# Designing a helical minibinder for an archaeal SCP2 domain

This site on an archaeal SCP2 domain-containing protein offers mostly methionine, proline and other nonpolar side chains, with a pair of threonines among them and an aspartate and a lysine at one edge. A binder has to fit that greasy helical surface while accommodating its few polar groups. All structures and binding outcomes here come from computational prediction, and none has been measured experimentally.

Target sequence: MVHELQDLNKWTEYIERLTKEFHDLPEVPPILASIEPTLFQYNLTDHPELNFWHAFNKNGIRGGMGENTEDKDFIKLIHKADFEVVRKVFSGEQNPVEATMAGIYVVEGDMAKLMACTPLLPLQVKAHEKVI

Starting binder: SRVERLMRRVLEKAMEDDQEEAKKAAKELAAELYPVMTPDDRKESEEGLDILENADPKQKNIFRLQAVAFVLLMRKVYERALAAQ

The binder has 85 residues, so higher residue numbers always belong to the target, and all mutations are in the binder. Helices 3 and 4 form most of the starting interface, with I51, L52, Q66, A69 and F70 gathered around target M115. L65 and V68 cover the patch from P96 to M101, while E44 and E47 face the charged edge. Each design below is made from the best design so far and compared with it.

## L52I/L73F

With L52I/L73F, predicted affinity falls. Binder position 52 in helix 3 still touches target M115, and position 73 in helix 4 still touches M111, although neighboring L72 loses its contact with M111. A branched isoleucine or a rigid ring may fit these methionines less well than leucine, but the contacts do not show which matters. Both leucines stay.

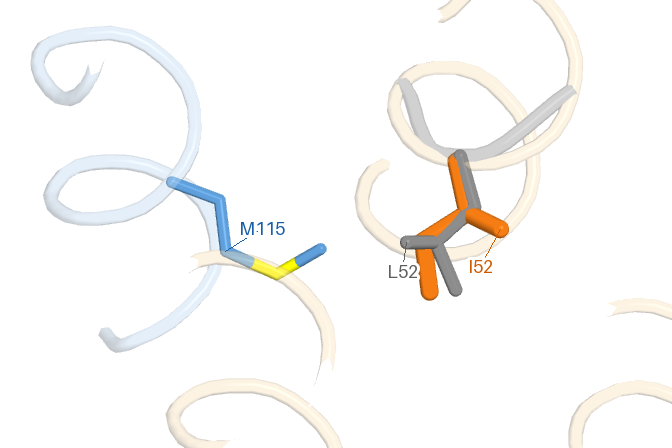
L52I beside target M115, with the old side chain in gray, the new one in orange and target residues in blue. Throughout, dashed lines are the polar contacts of just the one model drawn; only those that persist from model to model count as bonds in the text.

## V10T/E53D

The V10T/E53D design scores above the starting binder and becomes the best design so far. Neither position 10 in helix 1 nor position 53 in helix 3 has a steady target contact before or after, so the contacts do not explain the gain. L72 loses M111 here too, which suggests that contact is dispensable.

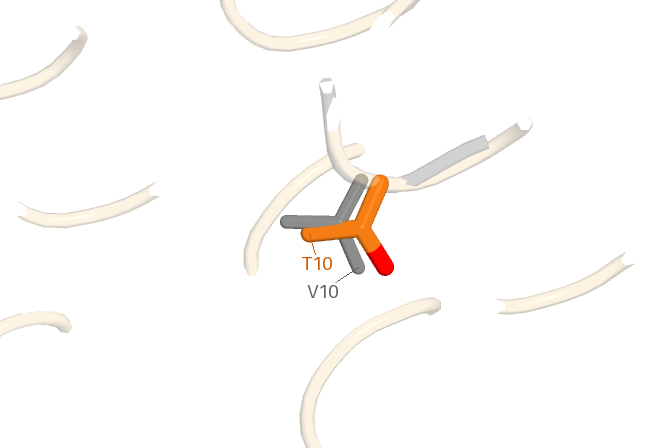
V10T, with no target residue close enough to be drawn.

## E44W/Q66E

E44W/Q66E is expected to be a much weaker binder, with no reliably placed complex, and is dropped. Binder E44 had touched D110 and A112 and hydrogen bonded to the M111 backbone, despite sharing the charge of D110. Q66 had hydrogen bonded to T118 and the M115 backbone. Glutamate keeps the shape of glutamine but cannot donate a hydrogen bond, and tryptophan brings bulk to a polar edge, so either could be responsible.

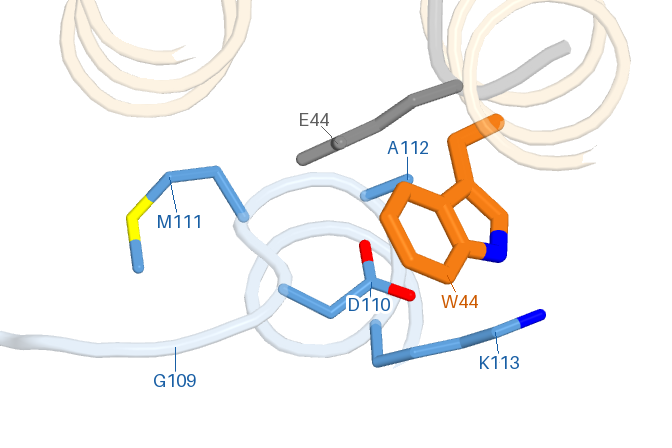
E44W with target G109, D110, M111, A112 and K113.

## Q66W/L72T

Predicted binding is sharply reduced by Q66W/L72T, and the model cannot settle on a binding arrangement. Binder L72 had only grazed T100 and M111, whereas Q66 lay against M115 and T118 and hydrogen bonded to both. A large indole in place of that amide is the likelier problem. Neither mutation is kept.

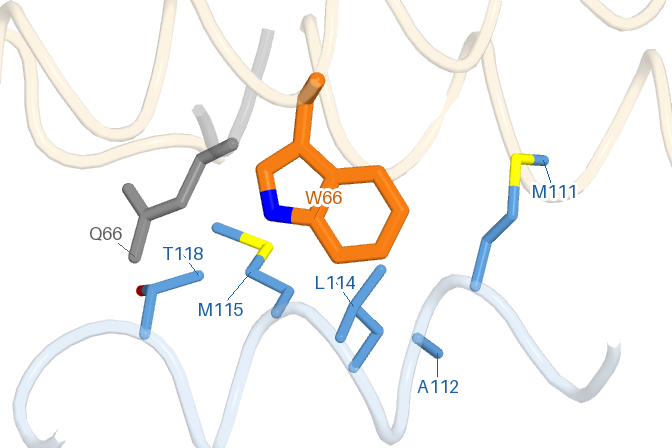
Q66W with target M111, A112, L114, M115 and T118.

## L52A/V68S

L52A/V68S scores far below the best design so far and is set aside, its position on the target uncertain. Binder L52 had rested on M115, and V68 in helix 4 on V97, T100 and M101. Both replacements are smaller and serine is polar, so the design probably gives up nonpolar contact in two places at once.

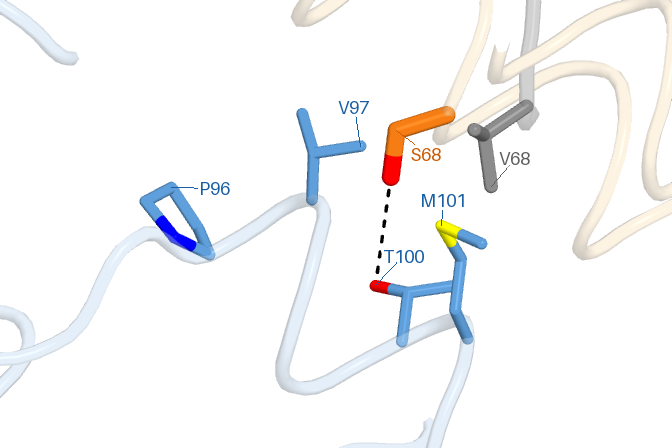
V68S with target P96, V97, T100 and M101.

## E47D/V68A

Predicted affinity falls with E47D/V68A, and the pair is not retained. The shorter aspartate in helix 3 loses the salt bridge to target K113 and only brushes A112. Alanine at 68 keeps V97 but no longer reaches T100 or M101. In binder helix 1, L11 picks up M101 while M15 loses V97. Both shortened side chains give up plausible sources of binding energy, and their effects cannot be separated.

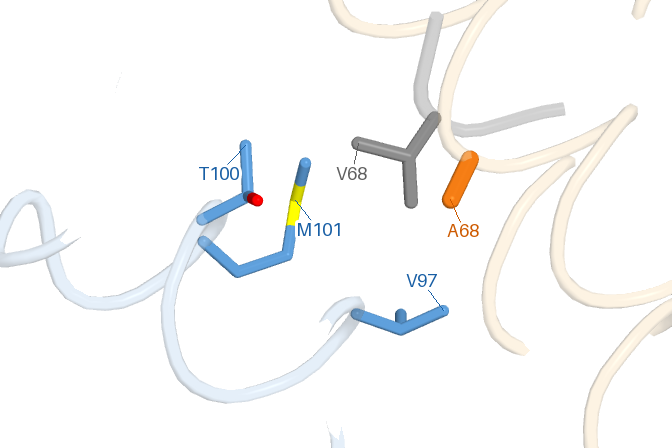
V68A with target V97, T100 and M101.

## I62T/L73M

I62T/L73M improves predicted binding, and both mutations are carried forward. In helix 4, threonine at 62 keeps target T118 and P119 but lets go of P122. Methionine at 73 keeps M111 and adds A112. Its flexible chain may follow this surface better than leucine, and a small polar residue may suit the rim at 62, though neither is tested alone.

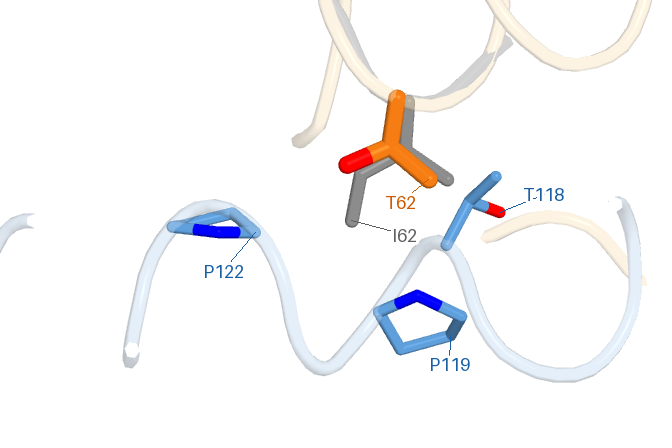
I62T with target T118, P119 and P122.

## T62I/L72Y

With T62I/L72Y, predicted binding is essentially unchanged, so T62 and L72 remain. The restored isoleucine trades target T118 for P122. Tyrosine at 72 turns a glancing contact with T100 into a steady one and hydrogen bonds to its backbone. Binder E47 also shifts, gaining A112 and exchanging one acidic target neighbor, D110, for another, E36. The new hydrogen bond brings no net gain in this pairing.

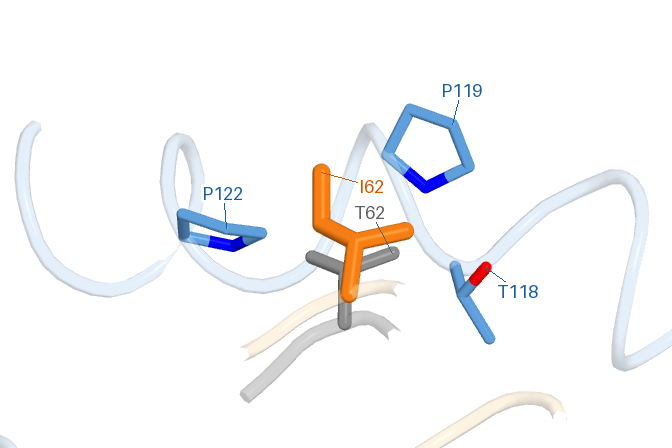
T62I with target T118, P119 and P122.

## I51T/Q66R

Predicted affinity falls steeply for I51T/Q66R, which yields no dependable complex and is discarded. Binder I51 in helix 3 had covered M115 and A116, and threonine makes that contact smaller and more polar. Arginine at 66 can donate hydrogen bonds, but it is longer than glutamine and charged, probably a poor match for the uncharged surface at M115 and T118.

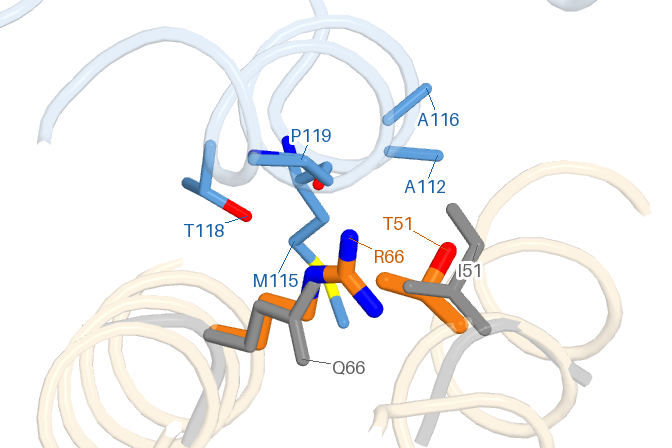
Q66R and I51T, laid onto the earlier design's pose, with target A112, M115, A116, T118 and P119.

## N61W/Q66L

N61W/Q66L is expected to bind far more weakly and is not kept. The model is unsure where this binder sits. N61 in helix 4 had no steady target contact, though tryptophan could introduce a clash. Leucine at 66 could in principle cover M115, but it cannot make the hydrogen bonds of glutamine, which suggests that nonpolar contact alone is insufficient there.

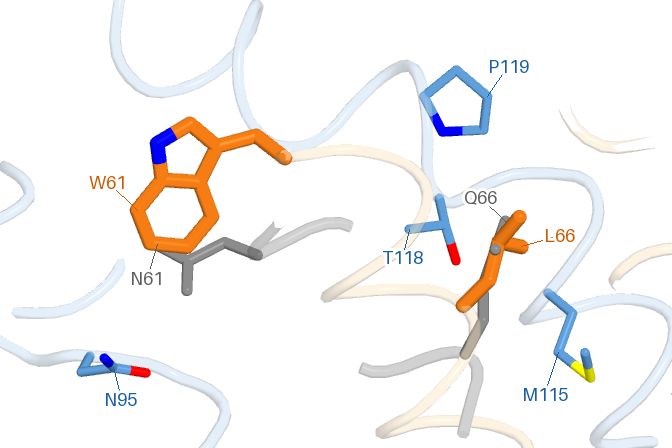
Q66L and N61W with target N95, M115, T118 and P119.

## L52K/N61H

The L52K/N61H design scores far below the best design so far, cannot be placed reliably and is dropped. Lysine puts a charge where binder L52 had lain against nonpolar M115, which is likely costly. Histidine replaces a residue with no steady contact, but both designs with a ring at 61 fare badly, so it may contribute too.

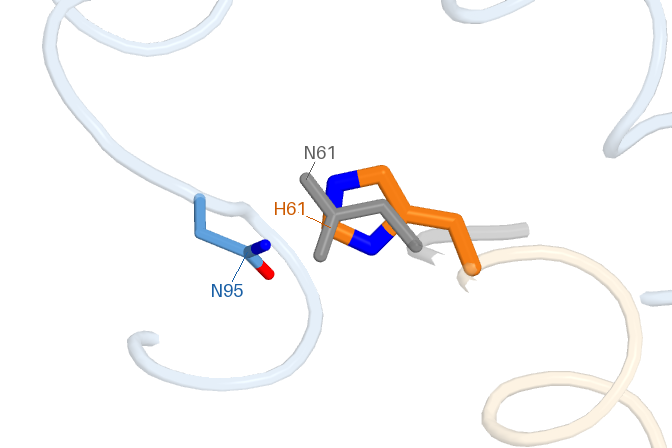
N61H near target N95.

## E47D/V68Y

Predicted binding is greatly reduced with E47D/V68Y, and no clear binding mode emerges. Binder E47 had paired with K113, and V68 had touched T100 and M101. E47D retained a defined interface alongside V68A, albeit in an earlier background, so the larger drop points toward tyrosine being too bulky for the space at 68. E47 and V68 stay.

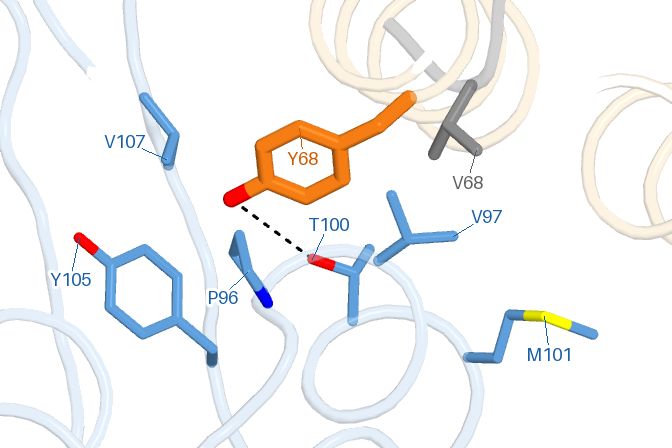
V68Y with target P96, V97, T100, M101, Y105 and V107.

## E21G/I51V

E21G/I51V scores about level with the best design so far and is not adopted. Position 21 in binder helix 2 has no steady target contact with either residue. Valine at 51 keeps both M115 and A116, suggesting that this position can spare a carbon if it remains nonpolar.

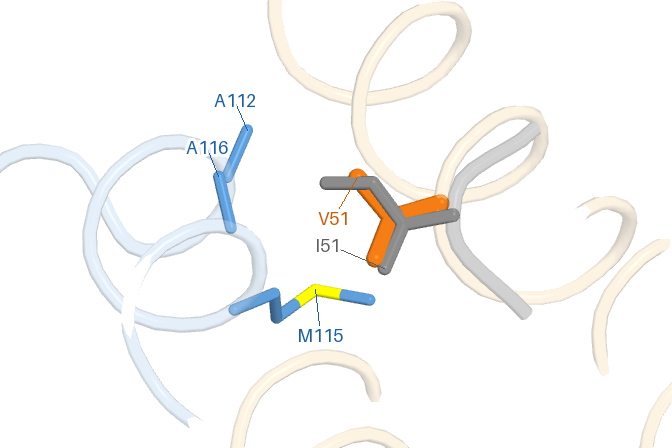
I51V with target A112, M115 and A116.

## A69L/K76R

Predicted affinity rises with A69L/K76R, making this the best design so far. In helix 4, alanine at 69 had touched only M115, while leucine also reaches L114, plausibly filling spare nonpolar space. K76 had no steady contact, but arginine hydrogen bonds to the backbone of G109 in a target loop. Either new contact, or both, could account for the gain.

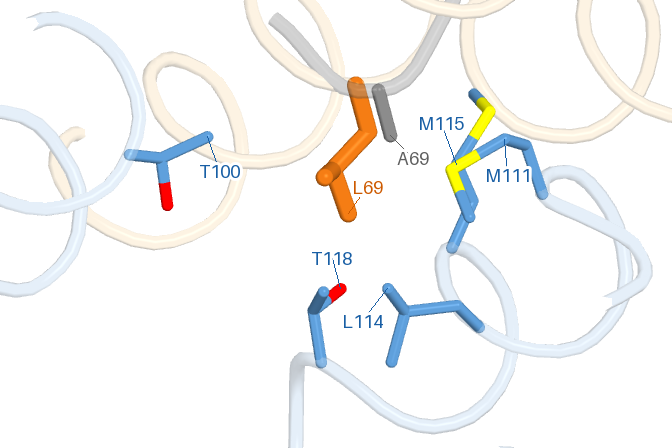
A69L with target T100, M111, L114, M115 and T118.

## Q66V/L69F

Q66V/L69F is expected to be a far weaker binder and is passed over. Valine at 66 still touches M115 and T118 but loses the hydrogen bond to T118. Phenylalanine at 69 adds M111 to L114 and M115, while binder L52 loses M115. The missing hydrogen bond fits the pattern of the other Q66 replacements, although the ring may also disturb the fit.

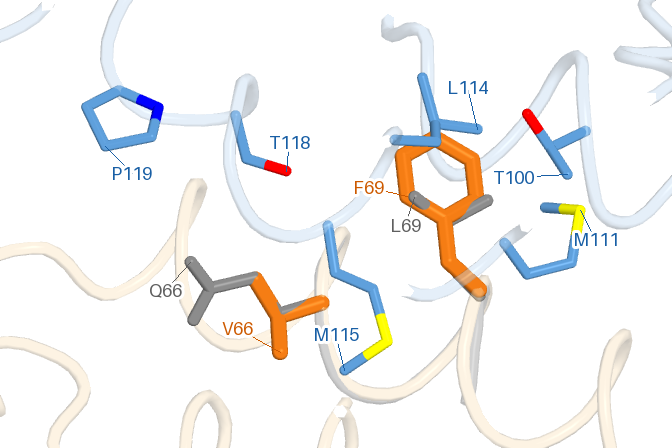
L69F and Q66V with target T100, M111, L114, M115, T118 and P119.

## L11V/T62D

L11V/T62D leaves predicted affinity about where it was, so neither mutation is taken up. Valine at 11 in helix 1 gains a contact with target M101. Aspartate at 62 keeps T118 and P119 and adds a hydrogen bond to T118. Position 62 evidently tolerates a charge, but the cost of stripping water from it may offset the new bond.

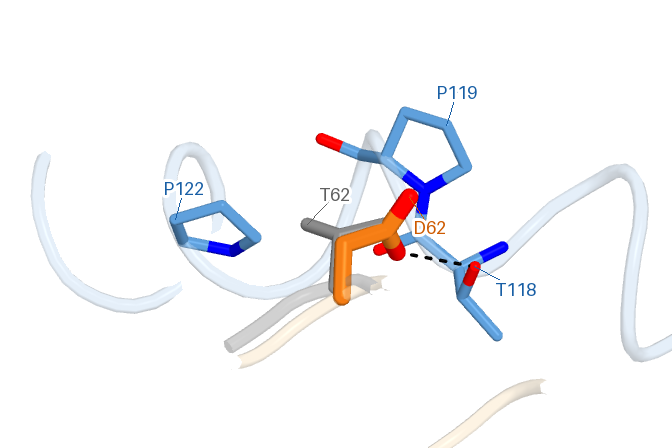
T62D with target T118, P119 and P122.

## L69Y/M73F

Predicted binding holds steady with L69Y/M73F, and L69 and M73 are retained. Tyrosine at 69 extends to M111 and T118 as well as L114 and M115. Phenylalanine at 73 keeps M111 but loses A112, and binder R76 loses its bond to G109, so gains and losses may cancel. Tolerance of a ring at 69 also makes Q66V the likelier cause of the drop with Q66V/L69F.

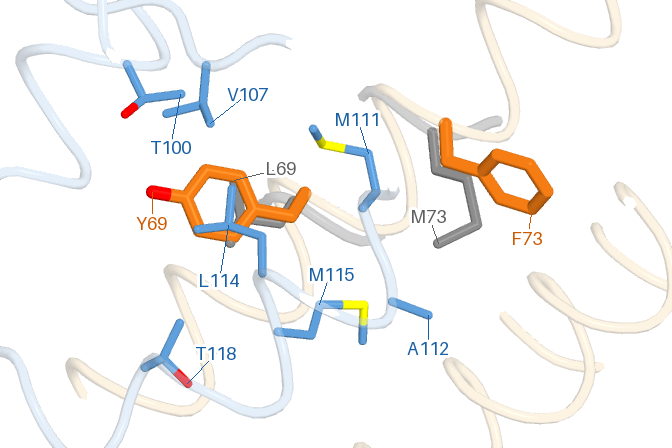
L69Y and M73F with target T100, V107, M111, A112, L114, M115 and T118.

## L65K/R76S

With L65K/R76S, predicted affinity falls sharply, and both mutations are left behind. Lysine at 65 in helix 4 keeps V97 and T118 but loses P96, and serine at 76 no longer reaches G109. Elsewhere, binder M15 loses V97, V68 loses T100, and Q66 loses its hydrogen bond to T118. Since L69Y/M73F gave up the G109 bond without a net penalty, a charge on this nonpolar patch is the likelier source of the disruption.

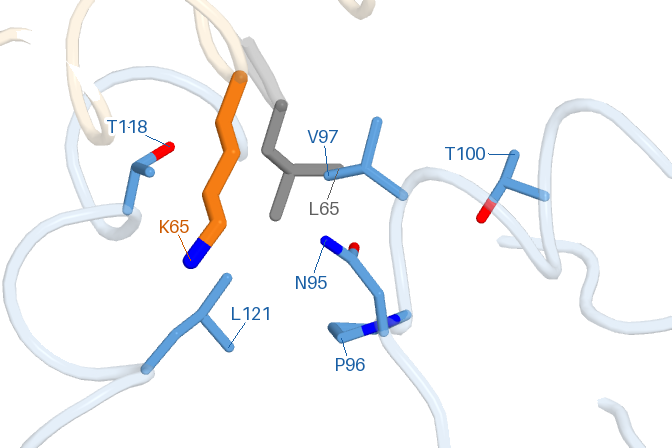
L65K with target N95, P96, V97, T100, T118 and L121.

## The resulting design

The best design overall carries V10T/E53D/I62T/A69L/L73M/K76R. It scores far above the starting binder, and its interface is predicted with confidence.

Final binder: SRVERLMRRTLEKAMEDDQEEAKKAAKELAAELYPVMTPDDRKESEEGLDILDNADPKQKNTFRLQAVLFVLMMRRVYERALAAQ

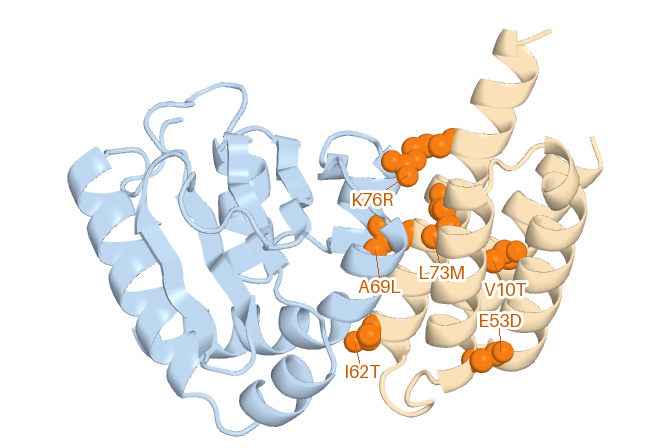
The whole final complex, with the target in pale blue, the binder in pale orange and side chains that differ from the start as orange spheres.

## What this target wants from a binder

The predictions favor a nonpolar cluster around target M115, formed by binder I51, L52, L69 and F70, with glutamine at 66 hydrogen bonding to T118. Every design replacing Q66, whether with a charged, aromatic or aliphatic residue, is predicted to bind far more weakly. All of these carry a second mutation, so the case rests on their consistency. Leucine is favored at 52, while 51 also accepts valine and 69 accepts tyrosine in the pairings tried.

On the patch from target P96 to M101, the predictions favor leucine at binder 65 and valine at 68, with both smaller and larger residues at 68 appearing in designs that score lower. Toward the charged edge, they support keeping E44 by the M111 backbone and E47 within reach of K113, with M73 over M111 and A112, and R76 by G109. Position 62 is more permissive, accepting threonine, isoleucine or aspartate.

The changes to avoid, on these predictions, are losing the amide at 66, putting a charge at 52 or 65, and placing polar residues at 51 or 68. Extra contacts alone are a poor guide, since several designs add them with no gain in predicted binding.